Interviewer: What is the most distinctive residue at this site on RPC9, the RNA polymerase III subunit from Araneoidea spiders?

Designer: An arginine on one of its helices, a long, positively charged side chain amid isoleucines and valines. Every structure and binding effect here is computed, and none is measured.

Interviewer: The target sequence is: MHPDATDPYAQIKNELINRSGESSQQEIRKLLSGEELGSRKPSELLRNMKRHAESLNVDNKLMTKLFLQHLPSSVQTILAAVSDLTLDKAADIADRILEVSPSPIETFSVSNKKEQP

The starting design, an 86-residue minibinder, is: SPSEAERRRRVQAFLDELRRRLEALKAGIIRRGLPKYMTSALDALLEVLDSVERNNAPPETAEKVGEDAKQVYVNVLRQYLRLAAQ

A model of the two together, with the target as the first chain:
Amino acid sequence: MHPDATDPYAQIKNELINRSGESSQQEIRKLLSGEELGSRKPSELLRNMKRHAESLNVDNKLMTKLFLQHLPSSVQTILAAVSDLTLDKAADIADRILEVSPSPIETFSVSNKKEQP
Amino acid sequence: SPSEAERRRRVQAFLDELRRRLEALKAGIIRRGLPKYMTSALDALLEVLDSVERNNAPPETAEKVGEDAKQVYVNVLRQYLRLAAQ
């Protein structure tokens, strides 16, 4: 057996590195994507994402990317152009835009309204 | 190329006209006492257009943003016309 195969410290070290690297990224992605927009306001989604990410020291650029990915593509386009605004301001803008936009439920609503009276 | 300069002028004219329409619709909503969420959405779009200009966005980006913002404007206009018919 080569030292690599019999070195339990190297295996533990590699697992910890992998967990802190890839596992941390997967954990962050899971937590933040599990807070889907659904019927919530973008600002509510952002608050929940910040709460779950508080102990993980998520970079602001990563938080922004993940937040925008939850929004409709047209809203993403609008908000990406205003990169000089804070993320909280961007979420506020998204709230106000979505308030006047047809929802996916409203677009699909012809069949759903027959079940929803 | 000369067509690129014409594209920049066309996109700027498009955004300028969109801004004028946003302001006019906002004024109409206020005059009729319609719900604030409608003017709030238009104000958000005006903030976006201001940012596009401040950042000197490339014409392709500015045009795409303007087209998506125009759709939001149309949604508000539809609601305005529906409420005004009542």

How do they meet?

Designer: The binder's second and third helices lie across the target's Ile78, Val82, Ile93, Ile97 and Val100. The arginine, Arg96, borders this greasy patch.

Interviewer: What do A44W and V72W do, one on each of those binder helices?

Designer: They are predicted to destabilize the complex. Ala44 sits against the target's Ile93 and Arg96, and Val72 against Ile97. With both tryptophans there is no reliable docking, perhaps for lack of room, so the starting design remains the current lead.

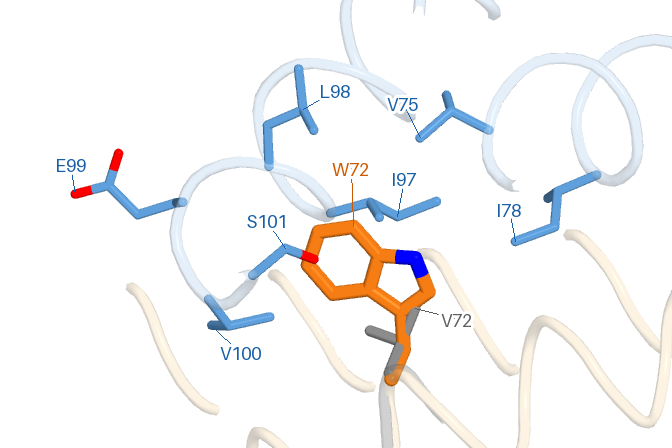
V72W laid onto the earlier pose near Ile78, Ile97 and Val100, with the old side chain gray, the new one orange and target residues blue. Here and below, any dashes link polar atoms that lie close in one sampled model; the discussion ignores those that don't recur across predictions.

Interviewer: And N55Q with N75Q?

Designer: Predicted affinity is about the same, and neither is kept. Gln55 retains Asn55's hydrogen bond to the backbone of the target's Ala81 and also bonds to Ser83. Gln75 gives up Asn75's contact with the target's Pro102 and only grazes Val100. Gain and loss may cancel.

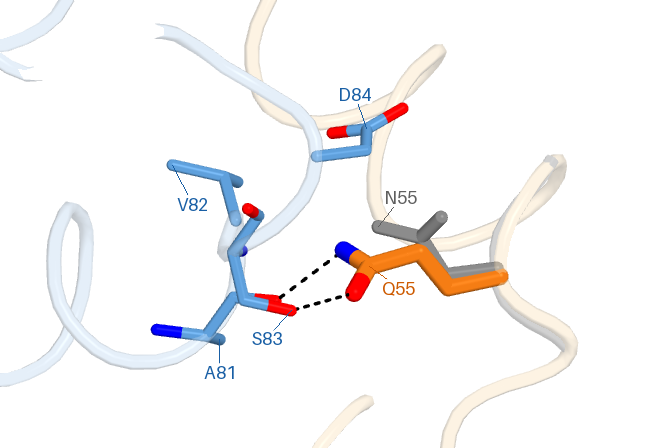
N55Q by the target's Ala81, Ser83 and Asp84, with the old binder laid onto the new pose.

Interviewer: What about A44W alone?

Designer: Predicted affinity is far lower. The alanine's fit against the target's Ile93 and Arg96 gives way to an uncertain pose. I infer that the helices approach too closely here to admit an indole ring.

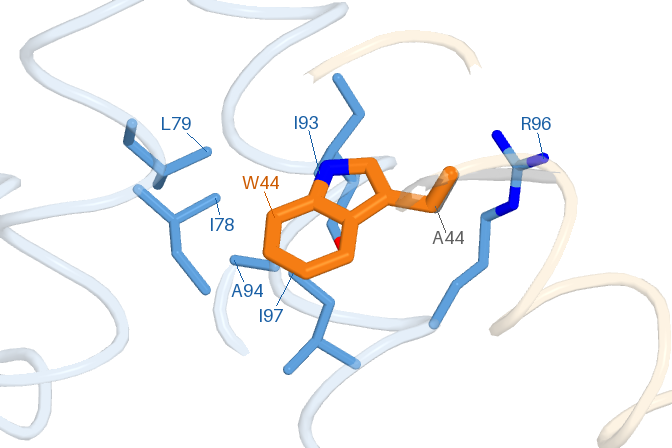
A44W laid onto the earlier pose, near the target's Ile93, Arg96 and Ile97.

Interviewer: How does N75L fare, on the third helix?

Designer: It is predicted to destabilize the complex. Asn75 rests on the target's Pro102, while the leucine design has no dependable placement. This edge may prefer a polar side chain, though the contacts don't establish that.

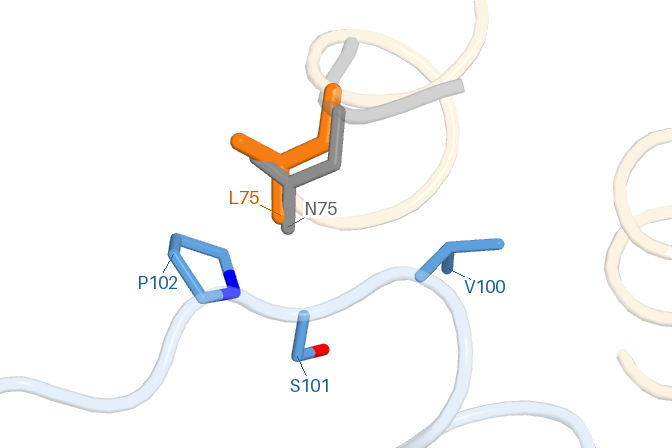
N75L beside the target's Val100, Ser101 and Pro102.

Interviewer: Next, S51F with D68N?

Designer: Predicted affinity is higher, making this the current lead. Phe51 trades serine's hydrogen bond to the target's Asp84 for packing on Leu85, and still touches Val82. Asn68 lies on the target's Ser74, Thr77 and Ile78, as aspartate did. The binder also loses Arg54's salt bridge to Asp84, Asn55's bond to Ala81 and Lys64's contact with Thr77. Removing a charge beside Ile78 could help, as could the ring, but I can't separate them.

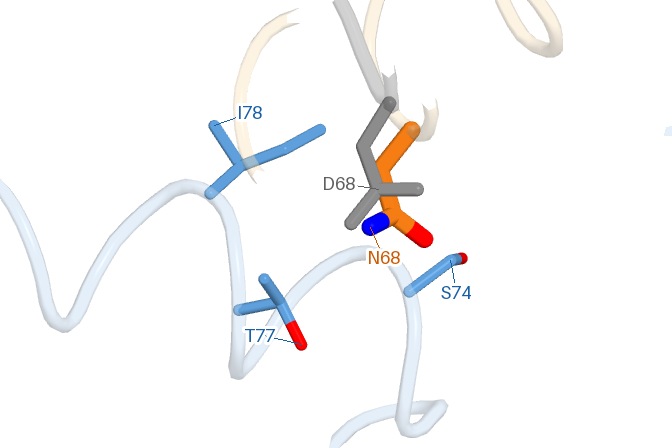
D68N against the target's Ser74, Thr77 and Ile78.

Interviewer: From there, E47A and V65I?

Designer: The pair is predicted to destabilize the complex. Ile65 extends valine's reach from the target's Ala81 to Thr77 and Ile78. But Ala47 cannot make glutamate's salt bridges to the target's Lys89 and Arg96, and the binder's Ser40 loses its backbone hydrogen bond to Arg96. The missing charge may outweigh the added packing.

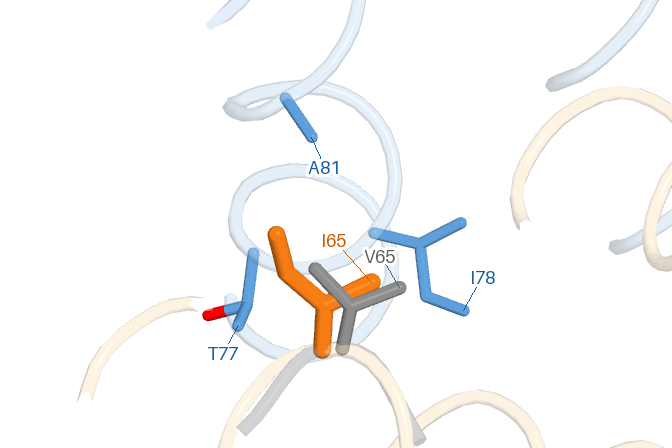
V65I near the target's Thr77, Ile78 and Ala81.

Interviewer: What happens with A41T and E47Q, both on the second helix?

Designer: Predicted affinity falls sharply. Ala41 normally nestles against the target's Val100 while Glu47 pairs with Lys89 and Arg96, but this design finds no convincing pose. A branched, polar threonine may crowd the valine, and glutamine lacks the charge. Either could contribute.

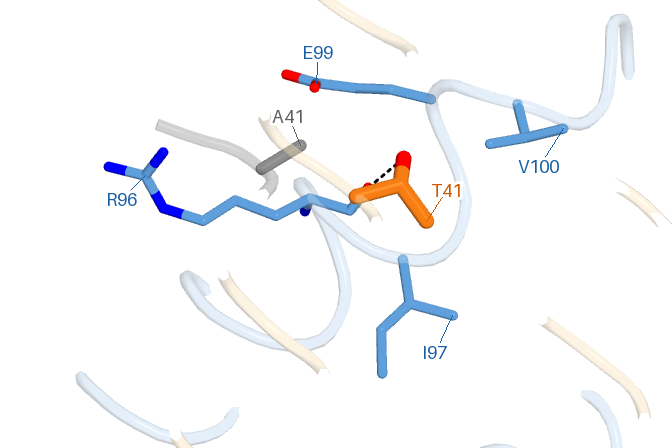
A41T near the target's Arg96, Glu99 and Val100.

Interviewer: And L45I, on the same helix?

Designer: Predicted affinity is essentially unchanged, so leucine stays. Both isomers lean on the target's Ile97, and the binder's Asn75 picks up Val100. This spot seems to accept either hydrophobic shape.

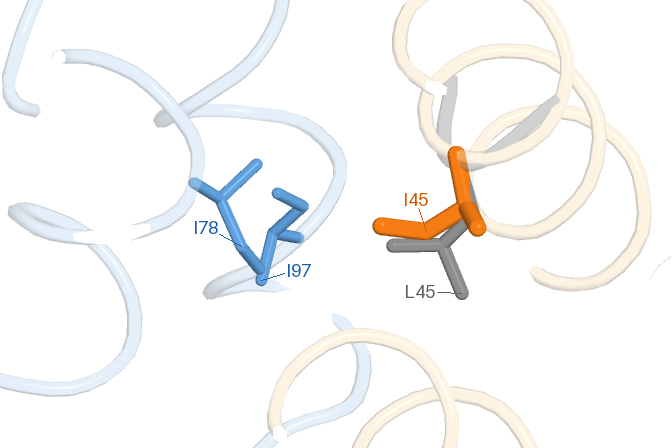
L45I beside the target's Ile78 and Ile97.

Interviewer: What does E47Q do by itself?

Designer: It is predicted to destabilize the complex. Glutamine only brushes the target's Lys89 and Ile93, the salt bridges vanish, and Ser40's backbone bond to Arg96 goes too. Since glutamine is nearly glutamate's shape, charge looks like the important property. The larger drop in the paired design suggests that Thr41 adds a cost there.

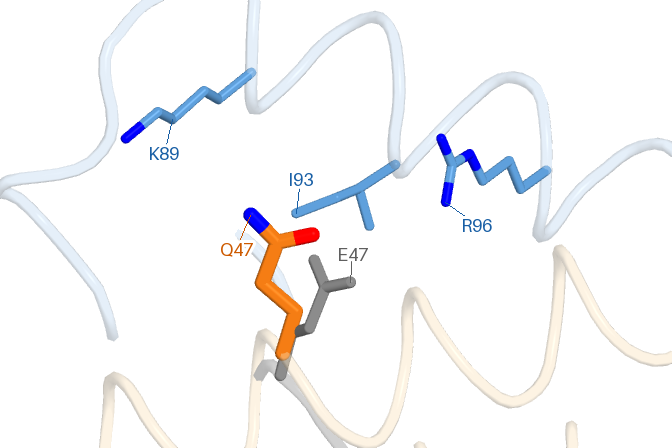
E47Q facing the target's Lys89, Ile93 and Arg96.

Interviewer: How about D43W with A69W, on the second and third helices?

Designer: Predicted affinity is much lower. The binder's Asp43 only skims the target's Arg96, as Ala69 does Ile78, and with the tryptophans the pose is unreliable. Either ring may be too large, and losing an acid near Arg96 may also matter.

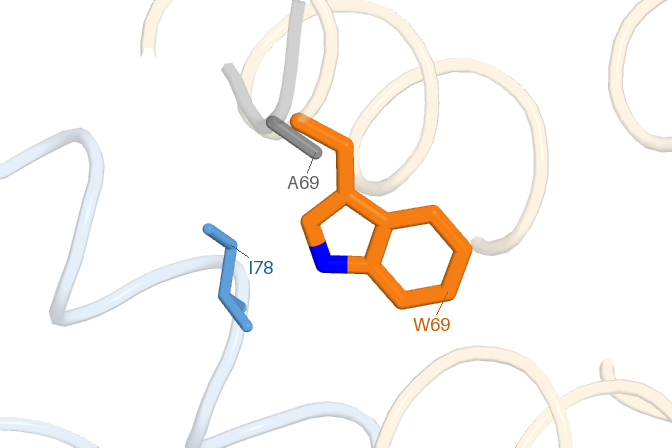
A69W next to the target's Ile78.

Interviewer: And A69L?

Designer: This is predicted to stabilize the complex, and it becomes the current lead. Leucine rests firmly on the target's Ile78, which alanine hardly reaches. The binder's Phe51 also gains Ala81, and Lys64 regains Thr77. A medium hydrophobic side chain plausibly fills a gap here.

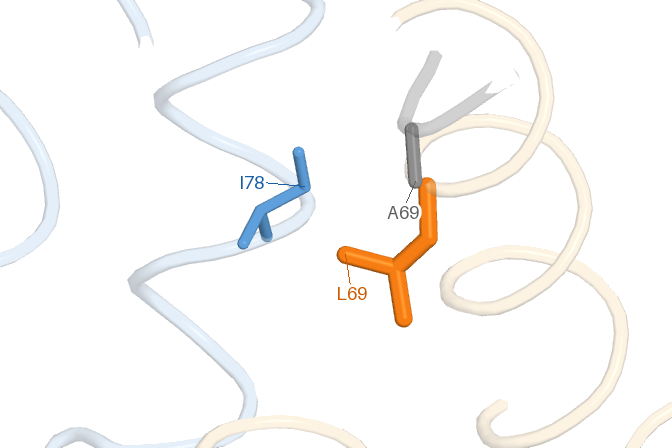
A69L next to the target's Ile78.

Interviewer: What comes of E47H?

Designer: Lower predicted affinity. In the current lead, Glu47 forms a salt bridge with the target's Arg96, whereas histidine holds no lasting contact. Like alanine and glutamine, it offers the arginine no negative charge.

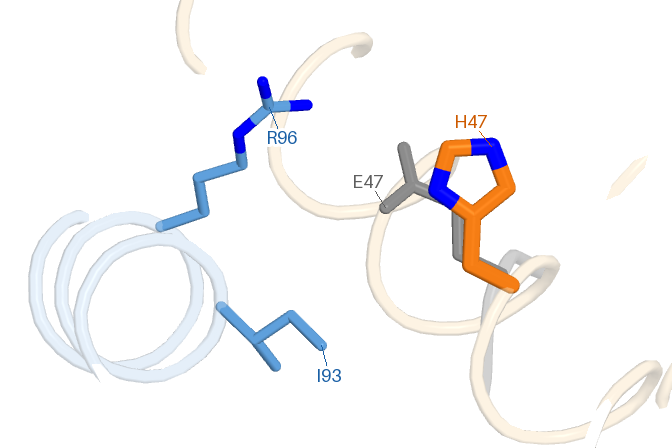
E47H near the target's Ile93 and Arg96.

Interviewer: What about E4Y on the first helix, with N68P on the third?

Designer: Together they are predicted to stabilize the complex, and both carry forward. Position 4 has no steady target contact before or after. Pro68 covers the target's Ser74, Thr77 and Ile78, as asparagine did. The binder's Thr61 gains Ala81 and Val65 gains Thr77, though Glu47 comes near the like-charged Asp92. Proline is less polar and can bend a helix, which might improve the fit, but neither change is isolated.

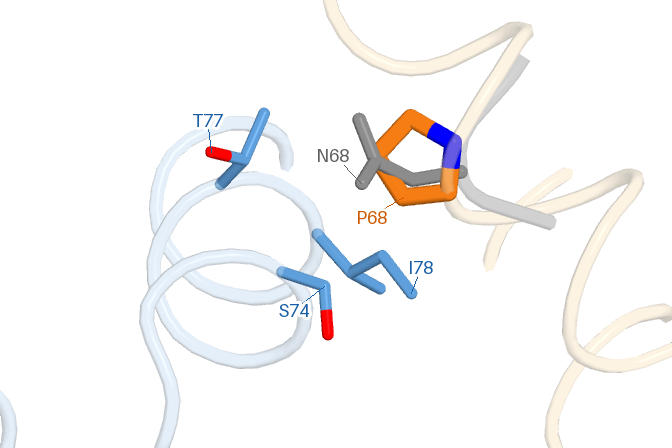
N68P against the target's Ser74, Thr77 and Ile78.

Interviewer: And F51S, which restores the starting residue?

Designer: Predicted affinity is higher, so this is now the current lead. Phenylalanine spreads over the target's Ala81, Val82, Asp84 and Leu85. Serine keeps Val82 and hydrogen bonds to the backbone of Ser83, while the binder's Ala44 lets go of Ile93. This loop may suit a small polar partner better. That hints that D68N drove the earlier paired gain, although the surrounding residues now differ.

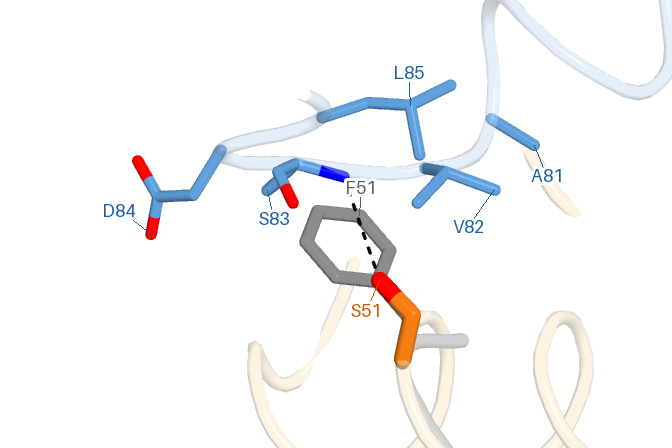
F51S beside the target's Val82, Ser83 and Asp84.

Interviewer: How does V76Y do, on the third helix?

Designer: It is predicted to destabilize the complex. Tyrosine keeps valine's contact with the target's Val100 and adds a hydrogen bond to the backbone of Ile97. The binder's Gln79 gains packing on Val100 as Asn75 loses it. Those contacts don't explain the decline.

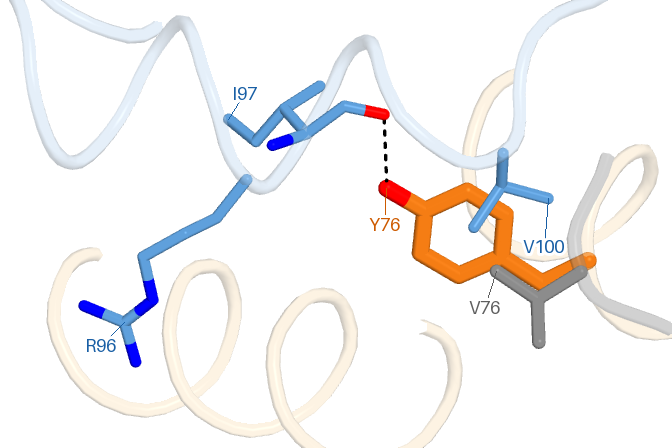
V76Y near the target's Ile97 and Val100, with the old binder laid onto the new pose.

Interviewer: And L46F with L81R, on the second and third helices?

Designer: Predicted affinity holds about level, and the current lead stays. Neither binder position steadily touches the target, before or after, which probably explains the indifference.

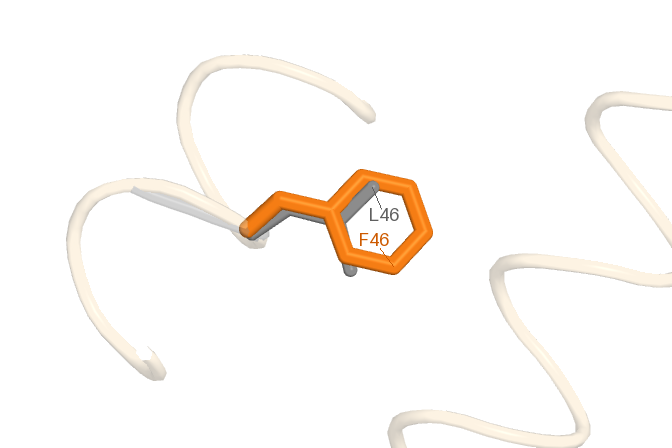
L46F with the old binder laid onto the new pose and no target residue close enough to draw.

Interviewer: Which design comes out best overall?

Designer: The one following F51S, which differs from the start by E4Y, D68P and A69L. Its predicted affinity is far higher, and its modelled interface is confident.

Its sequence is: SPSYAERRRRVQAFLDELRRRLEALKAGIIRRGLPKYMTSALDALLEVLDSVERNNAPPETAEKVGEPLKQVYVNVLRQYLRLAAQ

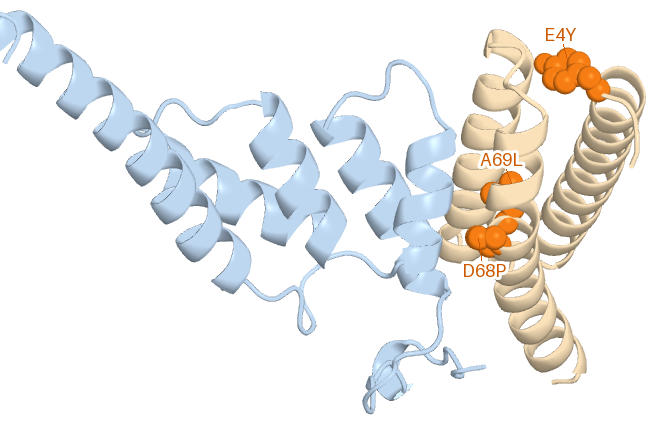
The whole final complex, with the target pale blue, the binder pale orange and side chains that differ from the start as orange spheres.

Interviewer: So what does this target want from a binder?

Designer: The predictions favor a close hydrophobic fit with polar edges. The binder's Val48, Val65 and Leu69 cover the target's Ile78, Leu45 and Val72 cover Ile97, and Tyr37, Ala41 and Val76 cover Val100. Leucine beats alanine at 69, while leucine or isoleucine serves at 45. Uncharged residues at 68 feature in the improved designs, though never as a lone change.

At the edges, the predictions favor Glu47 facing the target's Lys89 and Arg96, supported by Ser40's bonds to Arg96, and a small polar Ser51 against the Ser83 loop. They weigh against removing the charge at 47, tryptophan at 44, leucine at 75, tyrosine at 76 and probably threonine at 41. Tryptophans at 43, 69 and 72 are suspect too, though each appears only alongside another change.